Mutational analysis of a minibinder against C10orf53

The target was the UPF0728 protein C10orf53.

Target sequence: MPKNAVVILRYGPYSAAGLPVEHHTFRLQGLQAVLAIDGHEVILEKIEDWNVVELMVNEEVIFHCNIKDLEFGGDGKLDPLCEKARIAVLNAY

Starting binder sequence: SRQIRRIKEEAARLERELLNRIEDEDLKRRIMERYEEVVRLEPEDGYVAQLLEHIRSLLRGPSKRRLRNFIEFLKRVIRQTQ

Predicted starting complex, target first:
Amino acid sequence: MPKNAVVILRYGPYSAAGLPVEHHTFRLQGLQAVLAIDGHEVILEKIEDWNVVELMVNEEVIFHCNIKDLEFGGDGKLDPLCEKARIAVLNAY
Amino acid sequence: SRQIRRIKEEAARLERELLNRIEDEDLKRRIMERYEEVVRLEPEDGYVAQLLEHIRSLLRGPSKRRLRNFIEFLKRVIRQTQ
Repeated sequence: MPKNAVVILRYGPYSAAGLPVEHHTFRLQGLQAVLAIDGHEVILEKIEDWNVVELMVNEEVIFHCNIKDLEFGGDGKLDPLCEKARIAVLNAY
Repeated sequence: SRQIRRIKEEAARLERELLNRIEDEDLKRRIMERYEEVVRLEPEDGYVAQLLEHIRSLLRGPSKRRLRNFIEFLKRVIRQTQ
């Protein structure tokens, strides 16, 4: 399994409690952690699409989710979306 | 604004509810202390909105791991507001 992929984590703004928030990364922490543990380099890229989280490897989007479905903080081990993302990156060859 | 005031009031109510559901006294104390510090610092509206949503998520299923993550969330808000 290649553990040295460069993963572009693209993320947009979202809303919380009915208020727009900027490109806060609180909900990205688990996703960043699971990818870093596997040895990937994670580069964050702000985009303007609301609620969007995308992982891009070799210029191809290989995983997509709504940022509001990600758990707050942590290492991502108990977040099923983070596990799906981890697998998607491993399969992106 | 009236919206942010209502969000702050709801967060305070729900934080009290969350504390009442915590059996681990050390976690309870740590959350109380950090939450009070967050309120005192008057963070930006976006952080306040995220605070409310995080508490709502916790109330759906608090666990020690999720409560420790909340403490780290509070610490991050403190750091980014100073």

Nothing was measured in the laboratory, and all structures and outcomes were computed predictions.

1. Under D45I+H54Q, predicted binding was worse, and the starting sequence remained the working design. In binder helix 3, Asp45 had grazed target Leu19, and His54 had rested on target Phe72. The variant could not be placed reliably, so loss of that ring contact was only a possible explanation.

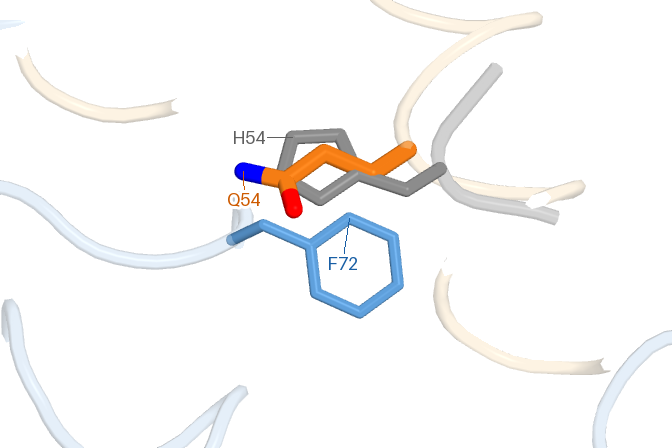
H54Q beside target Phe72, with the old side chain gray, the new one orange and the target blue. Dashes in these pictures mark polar contacts in a single prediction; the text counts only contacts that most of the models share.

2. In the R65H+R76Y variant, modelled binding was stronger, and both helix 4 mutations were carried forward. His65 stayed against target Leu78 but lacked arginine's salt bridge to target Asp75. Tyr76 gave up a hydrogen bond to target Thr25 and remained on target Phe26. Aromatic packing may have outweighed these polar losses, although neither mutation was tested alone.

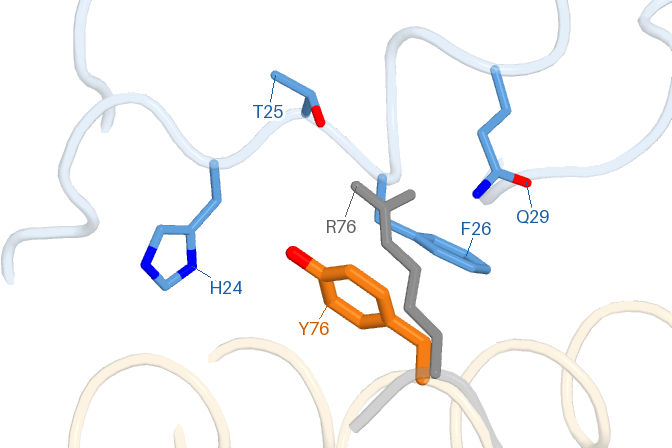
R76Y with target His24, Thr25, Phe26 and Gln29.

3. G46N+A49E was predicted to make a far looser binder than the working design. In helix 3, Gly46 had skirted target Pro20 and Val21, while Ala49 had nestled against target Ala16 and Leu19. No dependable complex emerged, perhaps because larger polar side chains fitted this nonpolar surface poorly.

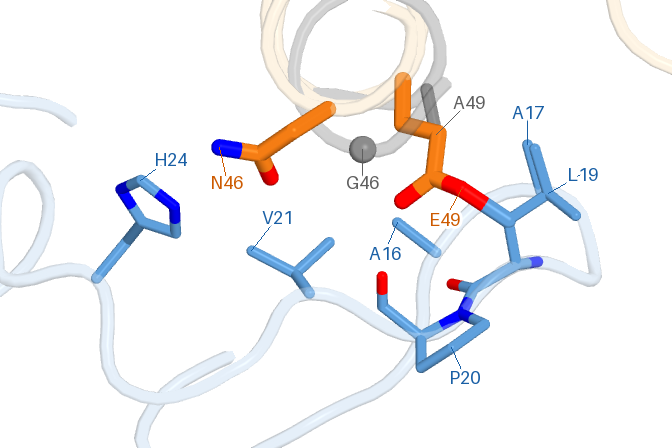
G46N+A49E with target Ala16, Leu19, Pro20 and Val21.

4. R66T+N69S seemed to diminish computed affinity. In helix 4, Arg66 had formed a salt bridge with target Glu71, whereas the short, neutral Thr66 found no lasting partner. Ser69, like the asparagine, only brushed target Phe26 and Phe72 to Gly74. The lost charge pair was a plausible cause.

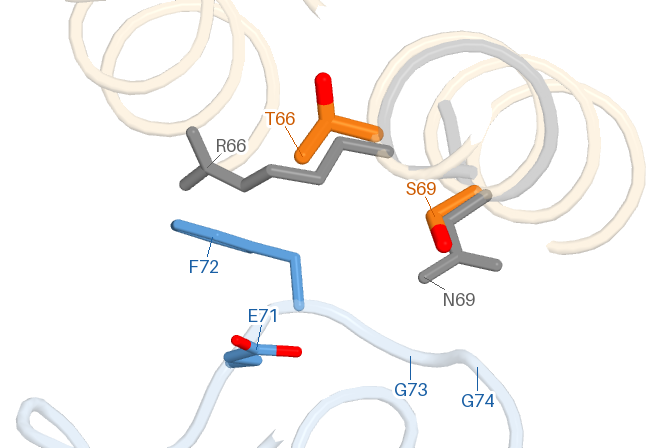
R66T+N69S with target Glu71, Phe72, Gly73 and Gly74.

5. Once E53K+Y76R was in the sequence, expected affinity was much lower. Glu53 in helix 3 had contacted target Ala16 and Ala17 and hydrogen-bonded to the latter's backbone. Lysine could not act as an acceptor there, and Y76R removed a ring from beside target Phe26. Either may have mattered, but the variant's position on the target was uncertain.

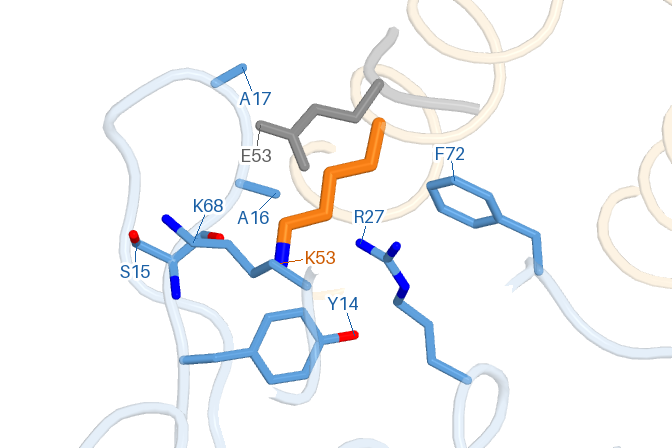
E53K laid onto the earlier design's pose, with target Ala16, Ala17, Arg27 and Phe72.

6. Judged against the working design, Q50E+E53D conferred improved predicted binding, and both helix 3 mutations were kept. Glu50 preserved hydrogen bonds to target Tyr14 and His24 and extended its packing from target Val21 to both of those residues. Asp53 retained the contact with target Ala16 and the backbone bond to target Ala17. Binder Leu52 and Glu72 gained contacts with target Ala17 and Phe26, respectively, suggesting a closer fit.

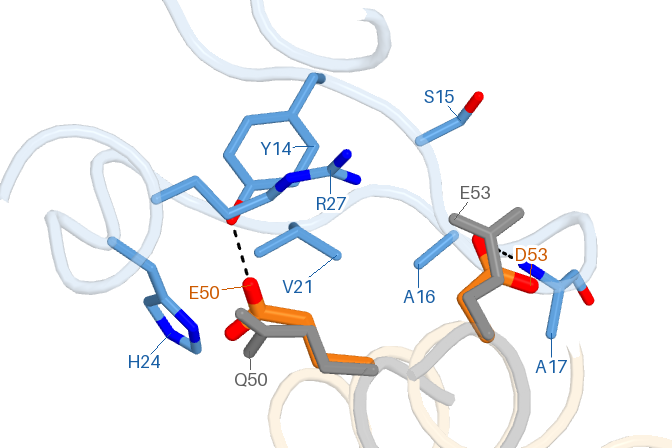
Q50E+E53D with target Tyr14, Ala16, Ala17, Val21 and His24.

7. Under Y47E+E50D, computed binding was worse. Glu47 in helix 3 still touched target His24. Asp50 held on to target Tyr14 but lost His24 and Val21, probably for want of reach. New salt bridges from binder Asp50 and Asp53 to target Arg27 apparently did not compensate.

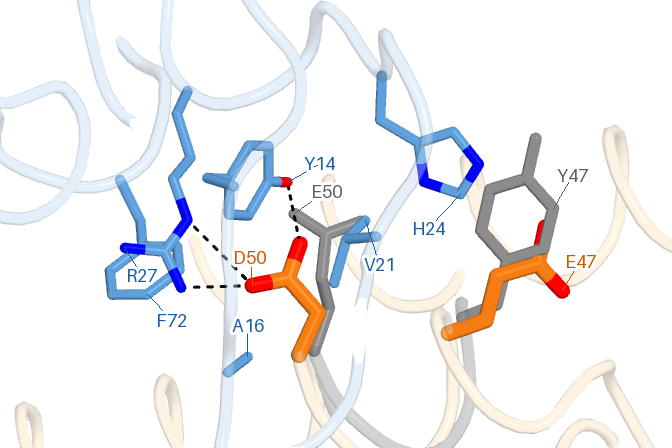
Y47E+E50D with target Tyr14, Val21, His24 and Arg27.

8. In the E50Y+F73E variant, predicted binding was far weaker than in the working design. Tyr50 lost the hydrogen bonds to target Tyr14 and His24 and lay instead against target Phe26, Arg27 and Phe72. In helix 4, Glu73 still met target Phe26, but offered a charge in place of a ring. Both changes could have contributed.

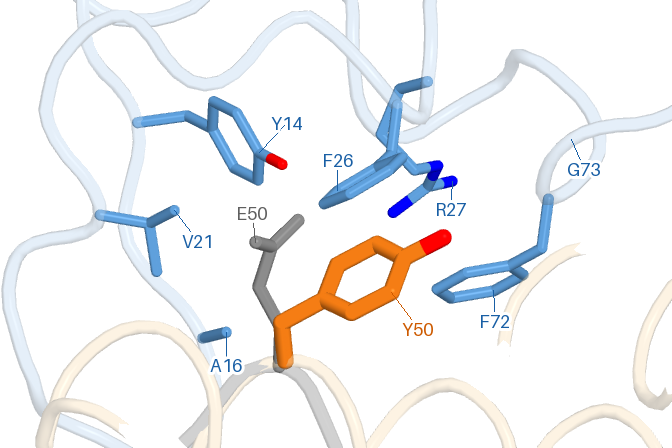
E50Y with target Tyr14, Phe26, Arg27 and Phe72.

9. I4W+G46K was expected to make a much looser binder. Both positions had been marginal to the interface. Trp4 in helix 1 now leaned on target Leu19, and Lys46 met target Val21 and His24 and paired with target Glu22. However, binder Ile7, Glu50 and Glu72 parted from target Ala17, Val21 and Phe26, respectively, so the added bulk may have shifted the binder.

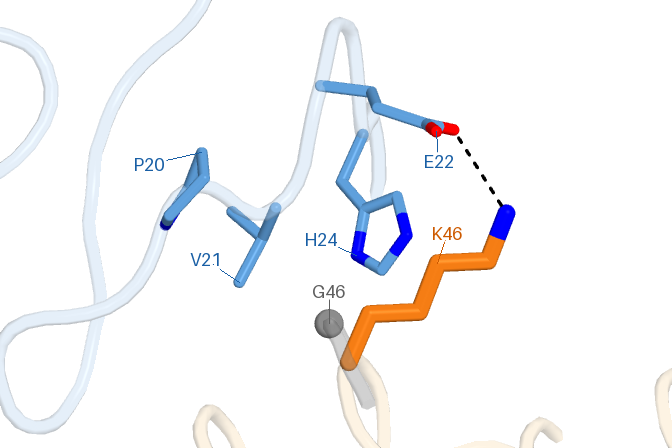
G46K with target Pro20, Val21, Glu22 and His24.

10. D53V+Y76N appeared to reduce modelled affinity. Val53 touched target Ala16, Ala17 and Phe72, but its nonpolar side chain could not reproduce aspartate's bond to the Ala17 backbone. Asn76 stayed on target Phe26 without an aromatic face. Either loss might have outweighed the extra packing.

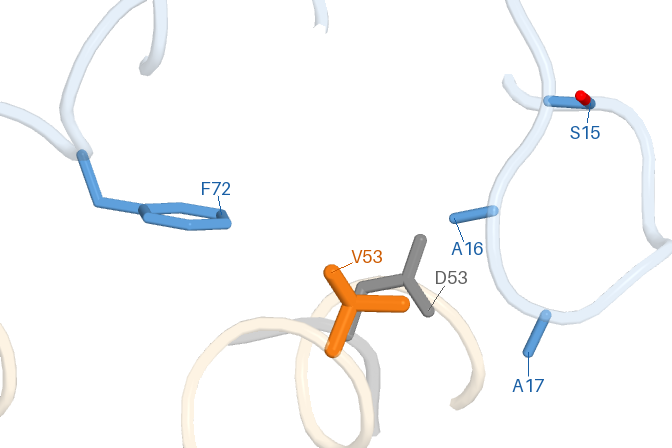
D53V with target Ser15, Ala16, Ala17 and Phe72.

11. Once H54L+S57M was introduced, predicted affinity was lower. Both helix 3 positions remained on target Phe72, now joined by binder Leu58, and binder Glu50 and Asp53 gained salt bridges to target Arg27. Glu50, however, no longer packed against target Val21 and His24. The more hydrophobic patch may have drawn the helix away from them.

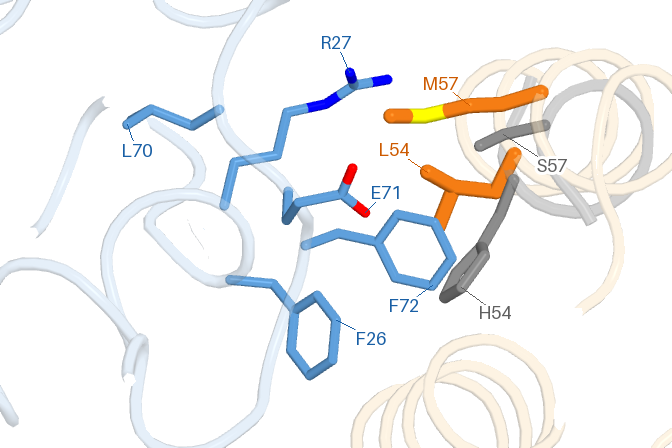
H54L+S57M with target Phe26, Arg27 and Phe72.

12. Relative to the working design, Y47D+E50D conferred diminished computed binding. Asp47 exchanged tyrosine's packing on target His24 for a hydrogen bond. Asp50 again kept target Tyr14 and paired with Arg27 while losing His24 and Val21. This fitted a need for length at binder position 50, although Tyr47 had been replaced both times.

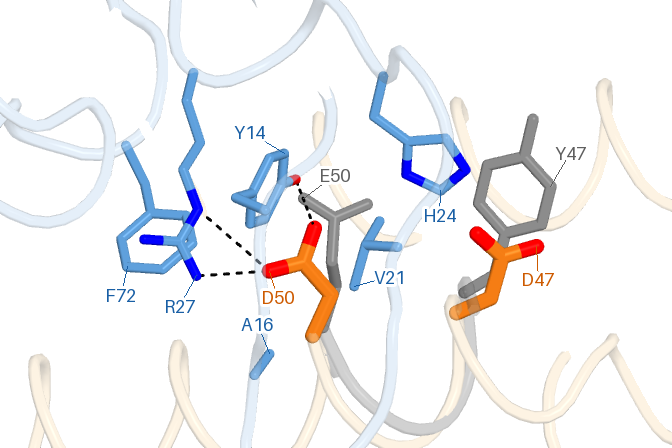
Y47D+E50D with target Tyr14, Val21, His24 and Arg27.

13. Under D45Y+Y76I, modelled binding was worse. Tyr45 turned a glancing contact with target Leu19 into packing and hydrogen-bonded to the backbone of target Pro20. Ile76 remained on target Phe26, but binder Glu72 left that ring, and binder Asn69 lost a hydrogen bond it had by then acquired to the backbone of target Phe72. Losses along helix 4 may have exceeded the gains.

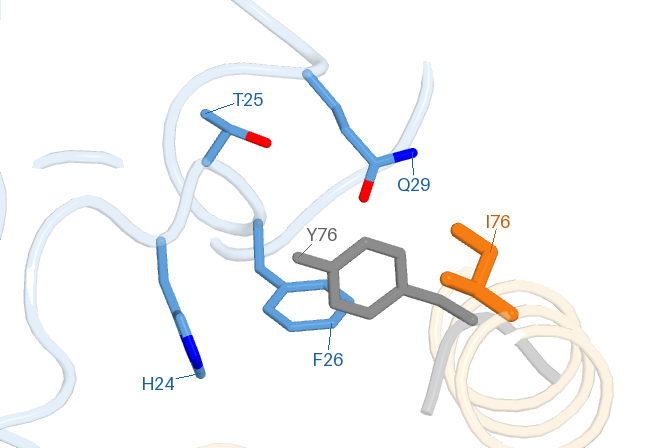
Y76I with target His24, Thr25, Phe26 and Gln29.

14. In the N69S+F73Y variant, expected binding was weaker. Ser69 lacked asparagine's bond to the backbone of target Phe72, presumably being too short, while Tyr73 maintained the contact with target Phe26. Binder Ile7 and Glu50 also lost some packing. Any effect of the added hydroxyl at position 73 could not be separated.

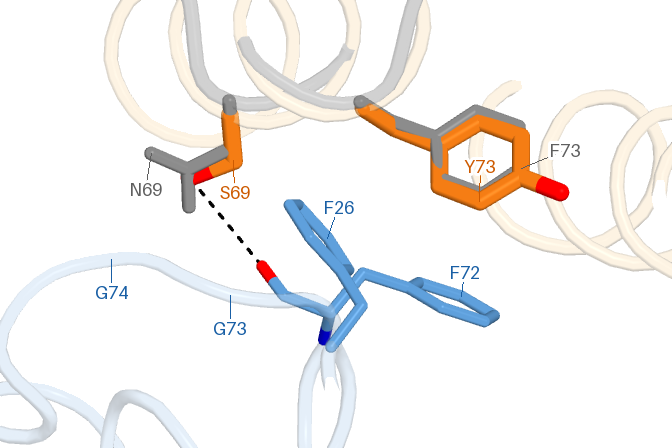
N69S+F73Y with target Phe26, Phe72, Gly73 and Gly74.

15. I7R+F73L was predicted to make a far looser binder. Ile7 in helix 1 had covered target Ala17 and Leu19, which Arg7 scarcely contacted, consistent with a charge being ill suited to that nonpolar patch. Leu73 still reached target Phe26, though the missing ring may also have counted.

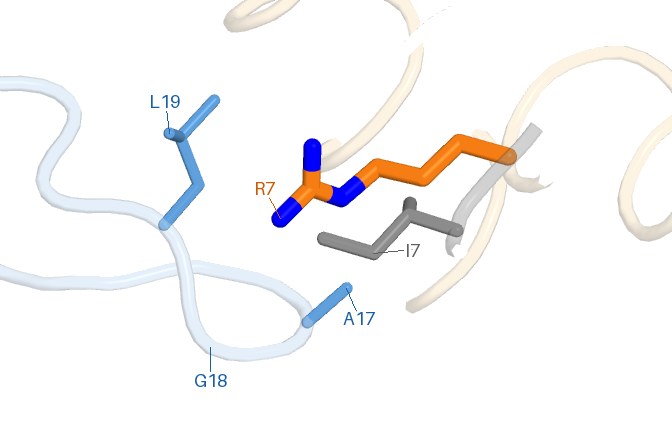
I7R with target Ala17, Gly18 and Leu19.

16. G46P+F73L seemed to diminish computed affinity greatly. Pro46 pressed on target Val21, which glycine had only grazed, and Leu73 stayed on target Phe26. Binder Glu50 and Glu72 lost packing with target His24 and Phe26, respectively. Proline's bulk or rigidity, or the absent ring at position 73, could have been responsible.

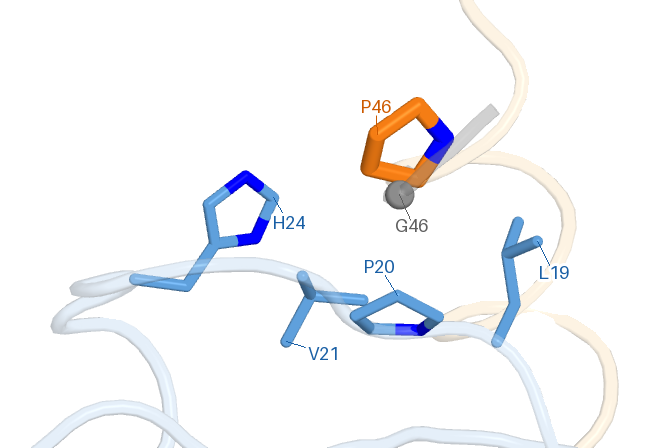
G46P with target Leu19, Pro20, Val21 and His24.

The best design was variant 6, which carried Q50E+E53D+R65H+R76Y and was predicted to bind far better than the start, in a confidently modelled complex.

Final binder sequence: SRQIRRIKEEAARLERELLNRIEDEDLKRRIMERYEEVVRLEPEDGYVAELLDHIRSLLRGPSKHRLRNFIEFLKYVIRQTQ

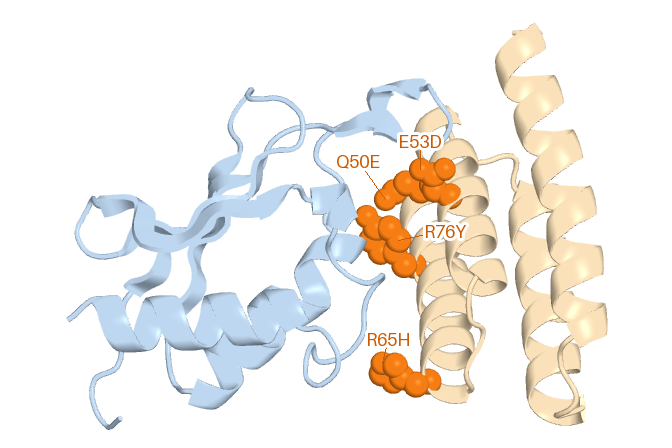
The final complex, with the target pale blue, the binder pale orange and side chains differing from the start as orange spheres.

The predictions favored an interface carried by binder helices 3 and 4, although paired mutations left each position's preference an inference. In helix 3, they favored a glutamate at position 50, long enough to hydrogen-bond to both target Tyr14 and His24, and a short acceptor, Asp53, at the backbone of target Ala17. Nonpolar binder Ile7, Ala49 and Leu52 covered target Ala16, Ala17 and Leu19, while binder Tyr47 and His54 laid rings against target His24 and Phe72. In helix 4, the preferred arrangement had aromatic Phe73 and Tyr76 on target Phe26, Asn69 bonded to the backbone of target Phe72, and positive Arg66 opposite target Glu71.

The predictions disfavored binder variants that enlarged Gly46, put a charge at position 7 or 49, removed the acceptor at 53, or lost a ring at 47, 73 or 76. Added packing and new salt bridges to target Glu22 or Arg27 brought no net predicted benefit when established contacts were lost.